# A nanobody interface on a DUF2283 domain-containing protein

The nanobody covered a largely acidic face of a DUF2283 domain-containing protein from a Chloroflexota bacterium, formed by several β-strands and adjoining loops. All structures and outcomes described here were computed, and none was measured experimentally.

Target sequence: MMLIEYDPEADALYIRLTKDESGHGEVSHTRELDEQRRVDIGEADEVIGVEILWASQGFTLAGLPQRREIGEALNSLGTFASVS

Starting nanobody (VHH): QVQLVESGGGLVQAGGSLRLSCAASGRTDSSKAMGWFRQAQGKEREFVATIRWSVGNTYYTNSVKGRFTISRDDATNTVYLQMNSLKPEDTAIYYCAAARKEVRSDDYLGDKVTYWGQGTQVTVSS

A model of the two together, with the target as the first chain:
């Protein structure tokens, strides 16, 4: 189950990968994948969510968990044209 | 604008519990996160906990992990802080805060807070 939030003022996309798991969305730490992509990680090393900066300028899903599901969810929204 | 109304502070013995509430009113759709800061006498205001409203992620400062729980009620635009296993060092004025921007574990709410509550005193006796 996936929630997607876009903040147009910050041009930041947040993708929540899990809603009702152990930890209930408590973030233990955040890891930068690169300058554009940050991953919130729970106590059990599970990926809780992903933040994409400058999302309107295009971004990649490479290296993200649930990559296919994220891509399908973003395509159904029709908002982000430059997703790879 | 957003108004934040806090309640639930008081005096409690060490090991006890308190539940703080913060009701937000006004144009709450512009806030991206709500949370709690605290300020002990003679110290700087420090981050305690925050919750991202739409996606539900929670973030805590290390000293309260496992003891405090932040939660929300969408119907009433209220955020709660359940404080268990209280210690004398938790004594502080607790401030409700709301921010327009995303708050992450590596960002403190302090310079991103748009609205502050008036504060509620929590005193933990030894």
């Amino acid at each position: 189950m996936m929630l997607i939030e876009y903040d147009p003022e910050a041009d930041a996309l947040y993708i929540r990968l899990t809603k009702d798991e152990s930890g209930h969305g408590e973030v233990s730490h955040t890891r930068e994948l690169d300058e554009q992509r940050r991953v919130d990680i729970g106590e059990a090393d599970e990926v809780i969510g992903v933040e994409i900066l400058w999302a309107s300028q295009g971004f990649t899903l490479a290296g993200l968990p649930q990559r296919r599901e994220i891509g399908e969810a973003l395509n159904s929204l029709g908002t982000f044209a430059s997703v790879s | 604008q957003v108004q934040l109304v806090e309640s639930g502070g008081g005096l409690v013995q060490a090991g006890g519990s308190l539940r703080l509430s913060c009701a937000a009113s006004g144009r709450t759709d512009s806030s991206k996160a709500m949370g709690w800061f605290r300020q002990a006498q003679g110290k700087e205001r420090e981050f305690v906990a925050t919750i991202r409203w739409s996606v539900g992620n929670t973030y805590y400062t290390n000293s309260v992990k496992g003891r405090f729980t932040i939660s929300r009620d969408d119907a009433t635009n209220t955020v709660y802080l359940q404080m268990n296993s209280l210690k004398p060092e938790d004594t502080a004025i607790y401030y409700c805060a709301a921010a327009r921007k995303e708050v992450r574990s590596d960002d403190y709410l302090g310079d991103k807070v748009t609205y502050w509550g008036q504060g509620t005193q929590v005193t933990v006796s030894s």

Residues were numbered sequentially along each chain, without an antibody numbering scheme. CDR2 lay across target Glu5, Tyr14 and Arg16 and paired its backbone with the loop at Gly25 and Val27. CDR3 faced target Thr30, Arg38 and Glu51, while CDR1 reached Asp7. Every substitution was in the nanobody. Each mutant was made from and compared with the current lead, initially the starting design, and carried several changes whose effects could not be fully separated.

## The CDR2 and CDR3 contacts

The first mutant combined Asn57 to Ser with Arg104 to Leu. Asn57 had hydrogen-bonded to target Tyr14 and Arg16, and Arg104 had formed a salt bridge with target Glu51 while lying near the like-charged Arg38. Predicted binding was weaker, and no reliable pose emerged. Serine may have been too short for those bonds, and leucine could not pair with an acid.

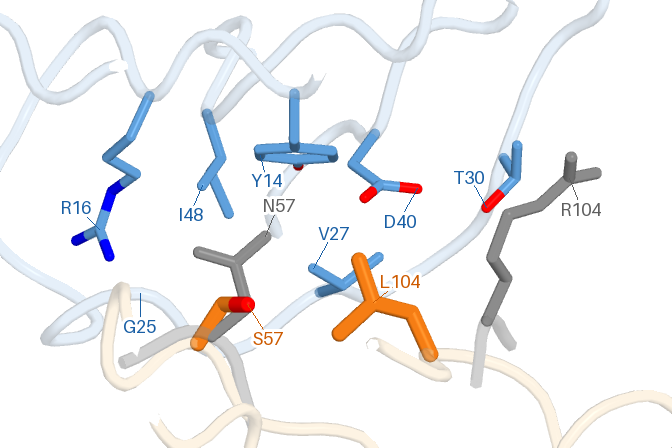
Asn57 to Ser and Arg104 to Leu overlaid on the earlier pose near target Tyr14, Arg16 and Asp40, with old side chains gray, new ones orange and target residues blue. The close-ups each come from a single predicted structure, whose polar contacts are dashed; the text follows the consensus of the predictions, so the two can differ.

Arg52 to Tyr, Thr58 to Ile and Ser105 to Glu came next. Arg52 had paired with target Glu5, the Thr58 backbone with Gly25 and Val27, and Ser105 had hydrogen-bonded to Thr30. The combination was predicted to destabilize the complex, and its placement was uncertain. Removing a positive charge and adding a negative one probably suited this acidic face poorly.

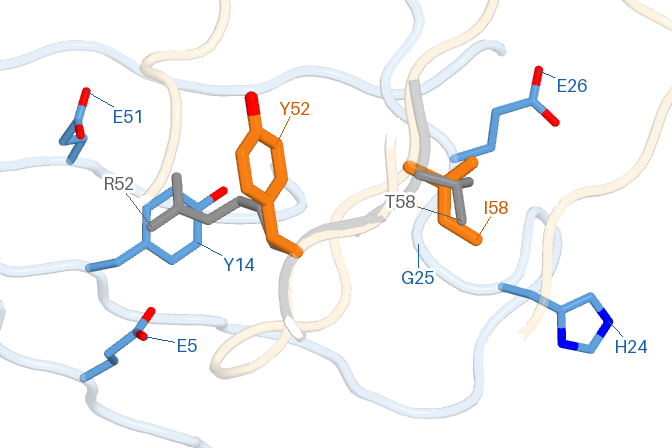
Arg52 to Tyr and Thr58 to Ile overlaid on the earlier pose near target Glu5, Tyr14 and Gly25.

Thr58 to Arg and Arg104 to Lys altered the backbone partner of the target loop and the salt-bridge partner of target Glu51. Predicted binding was essentially unchanged, so the current lead was kept. Arg58 preserved the pairing and bonded to the backbone of target His24, while Lys104 bridged to Asp40, apparently trading one acid for another.

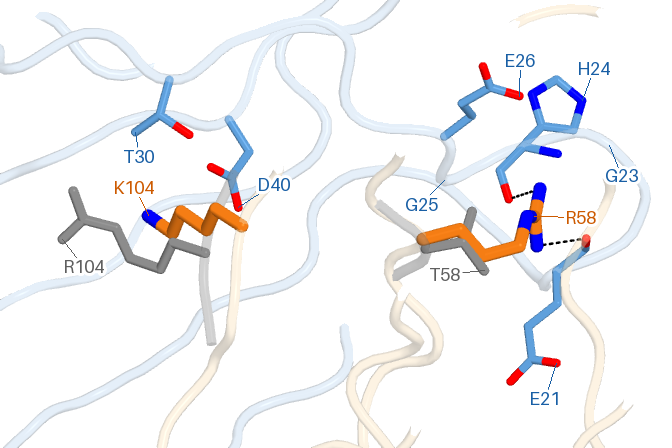
Thr58 to Arg and Arg104 to Lys with target His24, Gly25 and Asp40.

## CDR3 and the acidic strands

Lys101 to Arg accompanied Glu102 to Tyr. Lys101 had made no persistent contact, and Glu102 had sat near the like-charged target Asp7. Predicted binding was much stronger, and this mutant became the current lead. Tyr102 rested against target Asp7, Ala10 and Ala12 and hydrogen-bonded to Glu51. The Ser105 backbone also bonded to Glu51, and Arg52 switched to it from Glu5. Since Arg101 stayed clear of the target, the likeliest explanation was that a ring covering small side chains had replaced a repulsive charge.

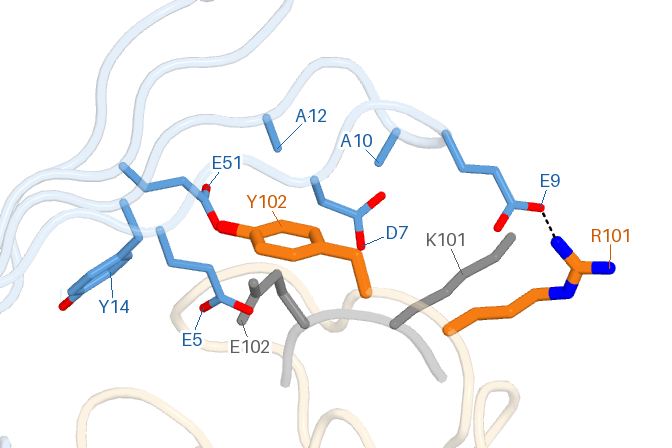
Glu102 to Tyr and Lys101 to Arg with target Asp7, Ala10, Ala12 and Glu51.

Tyr59 to Ala and Asp106 to Phe replaced a ring that lay on target Val27 and hydrogen-bonded to Asp40, and an acid paired with target Arg38. The pair was predicted to weaken binding greatly, leaving no dependable pose. Neither replacement could have reproduced the original polar interaction.

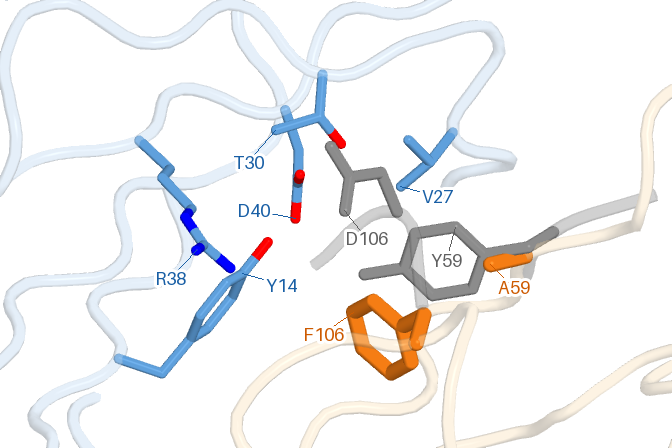
Tyr59 to Ala and Asp106 to Phe with target Val27, Arg38 and Asp40.

Arg52 to Asn was tested with Ser105 to Arg. Arg52 had touched target Tyr14 and bridged to Glu51, and Ser105 had bonded to Asp40 and Glu51. Predicted binding was far weaker, with the orientation unresolved. Asparagine lacked arginine's reach and charge, and Arg105 may have been too bulky despite the nearby acids.

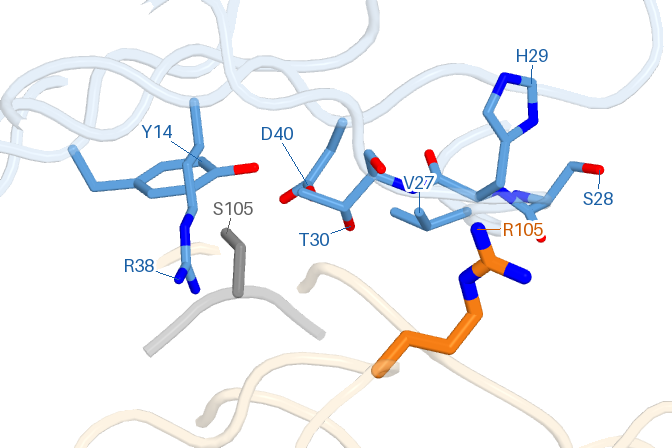
Ser105 to Arg overlaid on the earlier pose near target Thr30, Arg38 and Asp40.

Arg52 to Asp, Arg101 to Asn and Tyr102 to Arg changed two partners of target Glu51 and a residue that made no contact. They were predicted to destabilize the complex severely. The nanobody shifted, Asp52 disengaged, Asn101 only grazed target Ala10, and Lys32 lost its salt bridge to target Asp7. Arg102 bridged to target Glu5 and Glu51, but moving the positive charge there apparently could not replace the original arrangement.

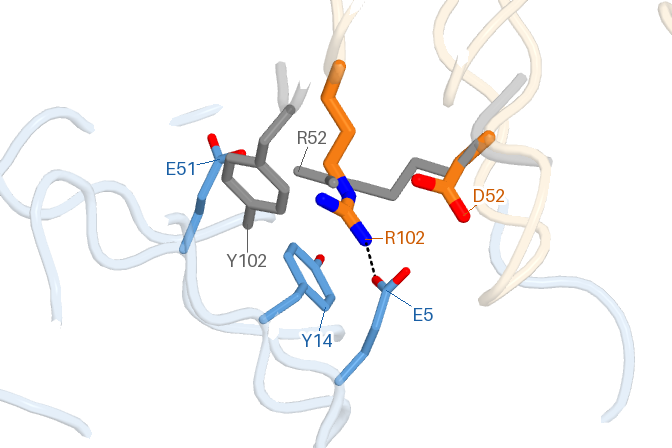
Tyr102 to Arg and Arg52 to Asp with target Glu5, Tyr14 and Glu51, the old binder overlaid on the new pose.

## CDR2 and the surface around target Tyr14

Val55 to Leu and Asn57 to Val changed two residues lying against target Tyr14 and Arg16, the second through side-chain hydrogen bonds. Predicted binding was stronger, and both entered the current lead. Leu55 reached target Leu3 and Glu5, and Val57 nestled among Tyr14, Arg16 and Ile48. Added nonpolar contact plausibly outweighed the loss of the asparagine bonds and of the salt bridge from Asp106 to target Arg38.

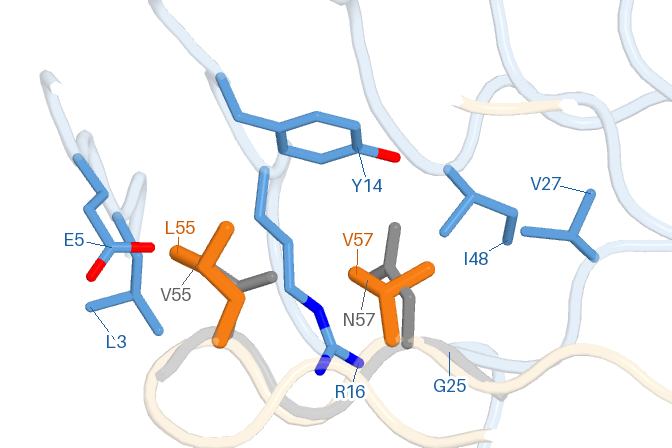
Asn57 to Val and Val55 to Leu with target Leu3, Tyr14, Arg16 and Ile48.

The reversion Leu55 to Val came with Arg100 to Thr and Val113 to Ala. Only Leu55 had touched the target, at Leu3, Glu5, Tyr14 and Arg16. This set was predicted to stabilize the complex and was carried forward. Val55 kept those contacts except Glu5, and Asp106 regained target Arg38. Thr100 and Ala113 stayed off the interface, so the contacts explained the gain only in part.

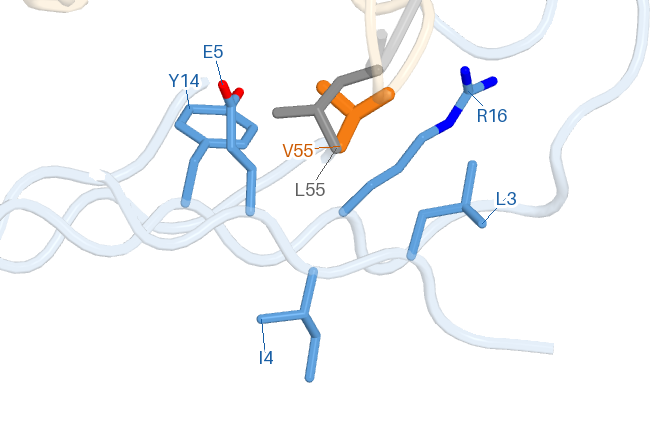
Leu55 to Val with target Leu3, Glu5, Tyr14 and Arg16.

Thr58 to Gly, Arg104 to Leu and Ser105 to Met affected partners of the target loop, of target Leu53, and of target Asp40 and Glu51, respectively. Predicted binding was much weaker, and the nanobody could not be placed reliably. Glycine may have loosened the backbone pairing, while methionine offered no hydroxyl to Asp40.

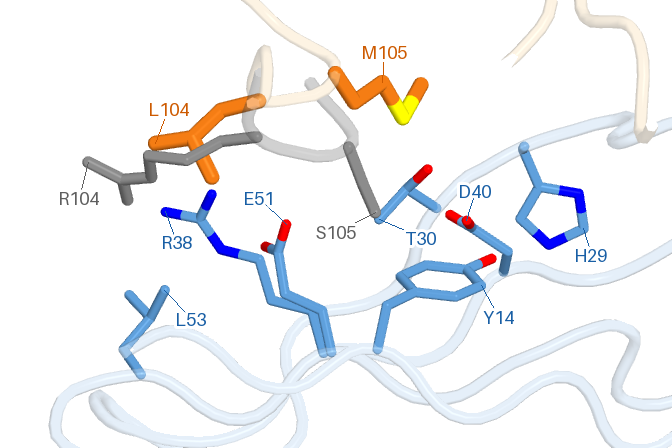
Ser105 to Met and Arg104 to Leu overlaid on the earlier pose near target Asp40, Glu51 and Leu53.

Ser54 to Ile replaced a hydrogen-bond partner of target Glu5, and Lys112 to Val a residue without lasting contact. Together they were predicted to strengthen binding, giving a new current lead. Ile54 leaned on target Glu5, Tyr102 also reached it, and Val55 gained target Ile4. Closer packing along this strand may have been worth more than the serine bond, although Val112 could have acted indirectly.

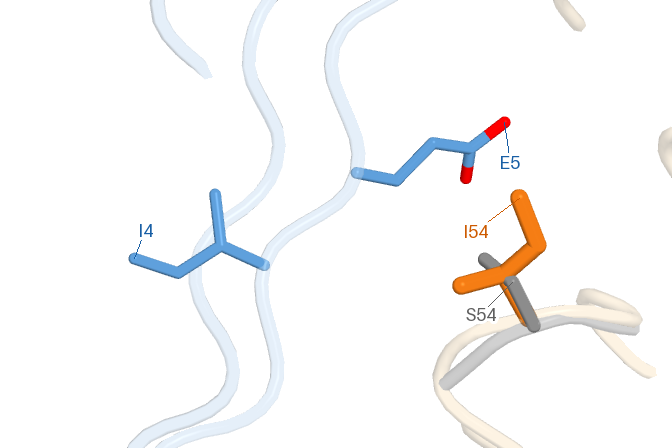
Ser54 to Ile with target Ile4 and Glu5.

Arg52 to Ile was paired with Gly56 to Ala. Arg52 had engaged target Tyr14 and Glu51, and the Gly56 backbone had bonded to Arg16. The mutant was predicted to destabilize the complex greatly and yielded no trustworthy pose. Isoleucine could not form the salt bridge, and alanine may have strained a turn suited to glycine.

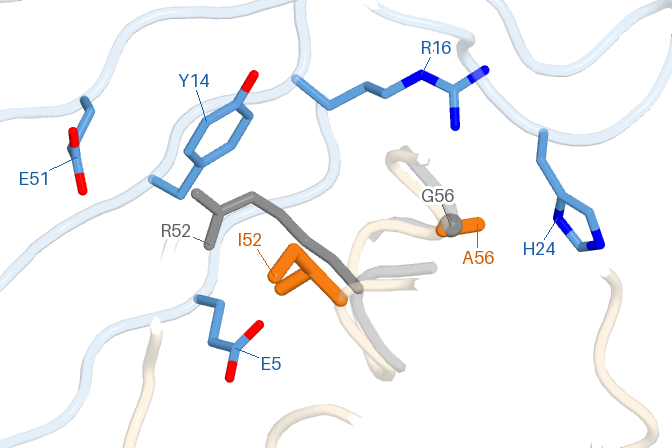
Gly56 to Ala and Arg52 to Ile with target Tyr14, Arg16 and Glu51.

Thr58 to Ala and Tyr59 to Pro altered the segment bound to target Gly25, Val27 and Asp40. Predicted binding was far weaker. The pose moved, Ala58 merely brushed target Val27, and Pro59 lost contact. Proline probably distorted the paired backbone as well as removing the ring and its hydroxyl.

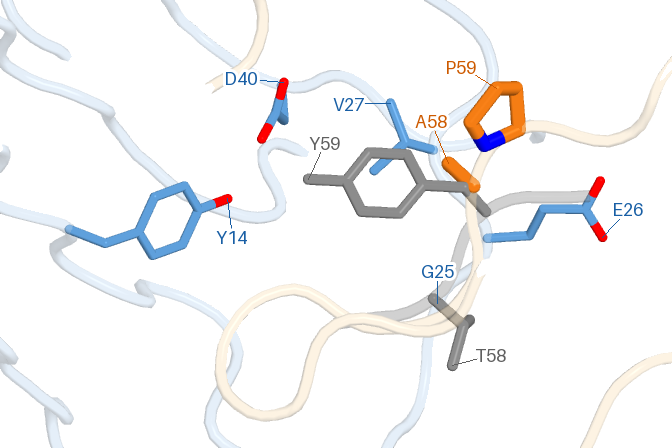
Tyr59 to Pro and Thr58 to Ala with target Gly25, Val27 and Asp40.

## Target Glu51 and the neighboring contacts

Tyr102 to Val and Ser105 to Gly removed hydroxyls bonded to target Glu51 and, for Ser105, Asp40. They were predicted to weaken binding markedly. Val102 scarcely reached Glu51, Gly105 disengaged, and Lys32 lost its bridge to target Asp7. The smaller residues presumably left this patch poorly covered.

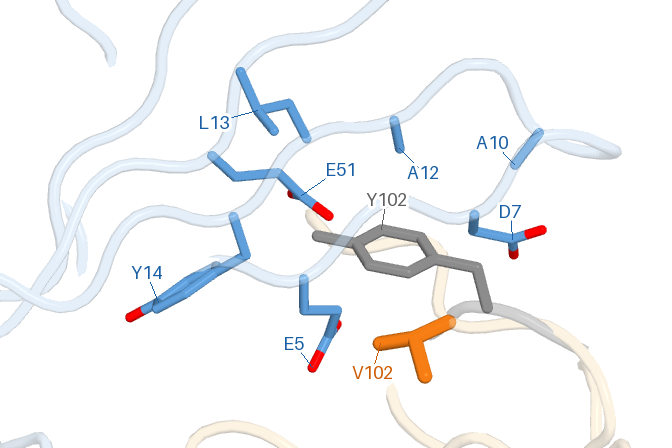
Tyr102 to Val with target Asp7, Ala10, Ala12 and Glu51.

Val57 to Asn and Tyr102 to Phe changed residues resting on target Tyr14, Arg16 and Ile48 and on the patch around target Ala12 and Glu51. Predicted binding was much weaker. Asn57 recovered its hydrogen bonds but lost Ile48, while Phe102 kept some packing but no longer bonded to Glu51. Either loss could have been responsible.

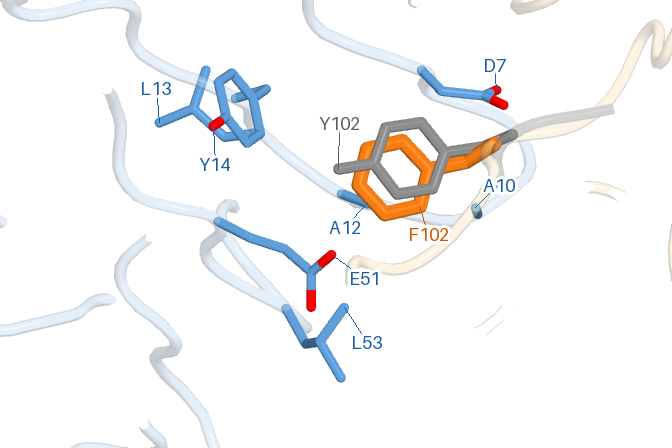
Tyr102 to Phe with target Asp7, Ala12 and Glu51.

Lys32 to His, Tyr102 to Phe and Ser105 to Pro replaced partners of target Asp7, Glu51 and Asp40. The changes were predicted to destabilize the complex severely. None of the new residues held a contact, probably because the positive charge and hydrogen-bond donors serving those acids were gone.

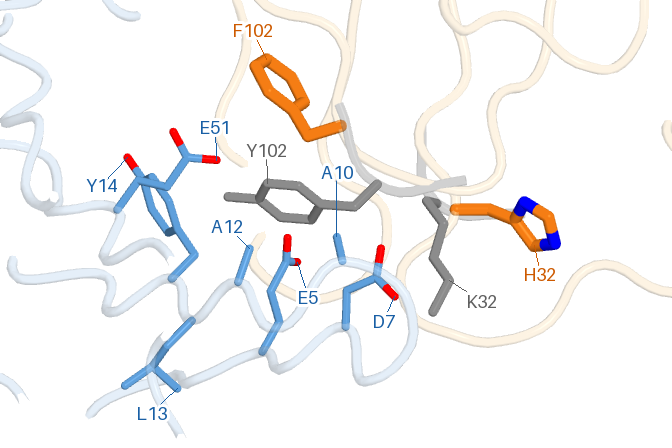
Tyr102 to Phe and Lys32 to His with target Asp7, Ala12 and Glu51.

Val55 to Leu returned alongside Tyr59 to Phe. Val55 had touched target Leu3, Ile4, Tyr14 and Arg16, and Tyr59 had lain on Val27 and bonded to Asp40. Predicted binding was far weaker. Leu55 spread onto target Glu5, but Gly56 and Val57 lost target Arg16, and Phe59 lost Asp40. Because an earlier lead had carried leucine, the missing hydroxyl was a plausible cause, though crowding beside Ile54 was also possible.

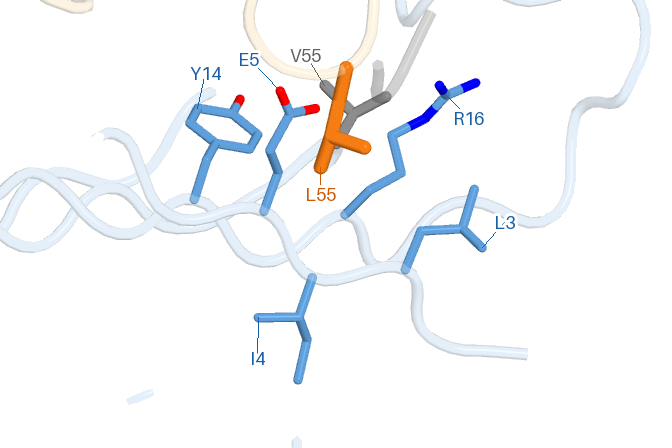
Val55 to Leu with target Leu3, Ile4, Glu5, Tyr14 and Arg16.

Tyr102 to Arg and Val103 to Tyr changed the ring bonded to target Glu51 and a neighbor that only skimmed that acid. This mutant was predicted to weaken binding greatly. Arg102 touched target Ala10 and bonded to Asp7 through its backbone, but formed no salt bridge, and Tyr103 added little. A ring at the adjacent position apparently could not stand in for Tyr102.

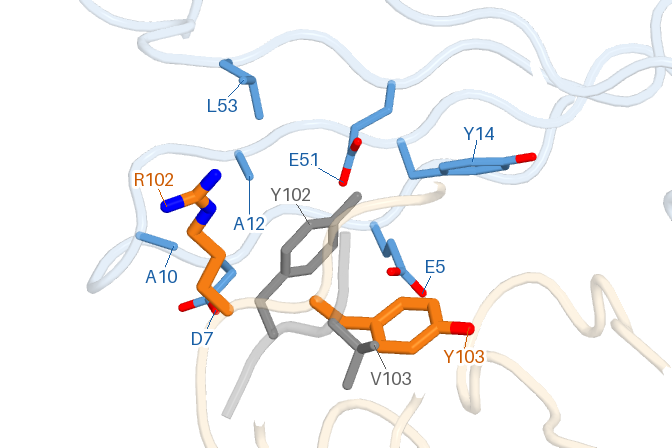
Tyr102 to Arg and Val103 to Tyr with target Asp7, Ala10 and Glu51.

Ile54 to Val, Val103 to Thr and Ser105 to Asp altered residues that had leaned on target Glu5, grazed Glu51, and bonded to Asp40 and Glu51, respectively. Predicted binding was much weaker. Val54 kept Glu5, Thr103 touched target Glu51 and Leu53, and Asp105 bridged to target Arg38. That bridge probably failed to repay the lost serine bonds and the placement of an acid among acids.

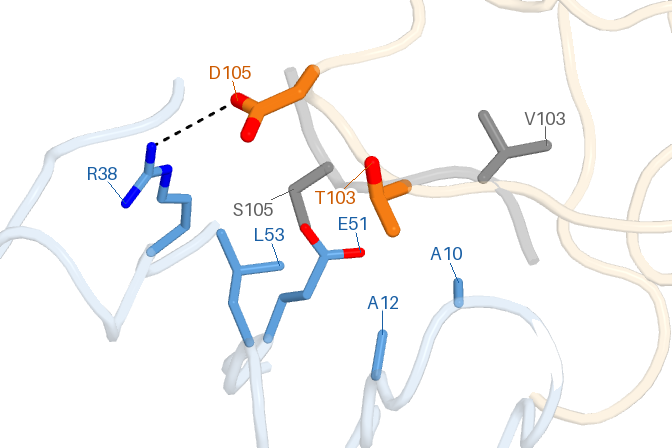
Ser105 to Asp and Val103 to Thr with target Arg38, Glu51 and Leu53, the old binder overlaid on the new pose.

## The interface as a whole

The best design was the lead obtained with Ser54 to Ile and Lys112 to Val, which also carried Val57, Thr100, Arg101, Tyr102 and Ala113. Its predicted binding was far stronger than that of the starting nanobody, and its interface was modelled with confidence.

Final nanobody: QVQLVESGGGLVQAGGSLRLSCAASGRTDSSKAMGWFRQAQGKEREFVATIRWIVGVTYYTNSVKGRFTISRDDATNTVYLQMNSLKPEDTAIYYCAAATRYVRSDDYLGDVATYWGQGTQVTVSS

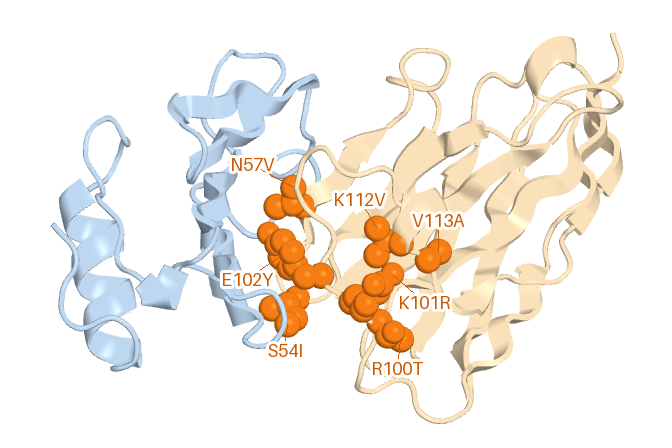
The final complex, with the target pale blue, the nanobody pale orange and side chains differing from the start shown as orange spheres.

The predictions favored neutral hydroxyl-bearing residues against the central acids: Tyr102 covering target Ala10 and Ala12 and bonding to Glu51, Tyr59 bonding to Asp40, and a small Ser105 serving both acids. They also favored specific charge pairs, with Arg52 at target Glu51, Lys32 at Asp7 and Asp106 at Arg38, and appeared to tolerate lysine for Arg104. In CDR2, they favored branched nonpolar side chains at 54, 55 and 57 over target Leu3, Glu5, Tyr14 and Ile48, together with backbone bonds from Gly56 to target Arg16 and from position 58 to the target loop.

Although no substitution was tested alone, the predictions argued against acids at 52, 102 or 105, bulk at 105, leucine at 104, proline at 59 or 105, and removal of the hydroxyl from Tyr59 or Tyr102. Despite the acidic surface, they did not favor arginine in place of Tyr102 or Ser105.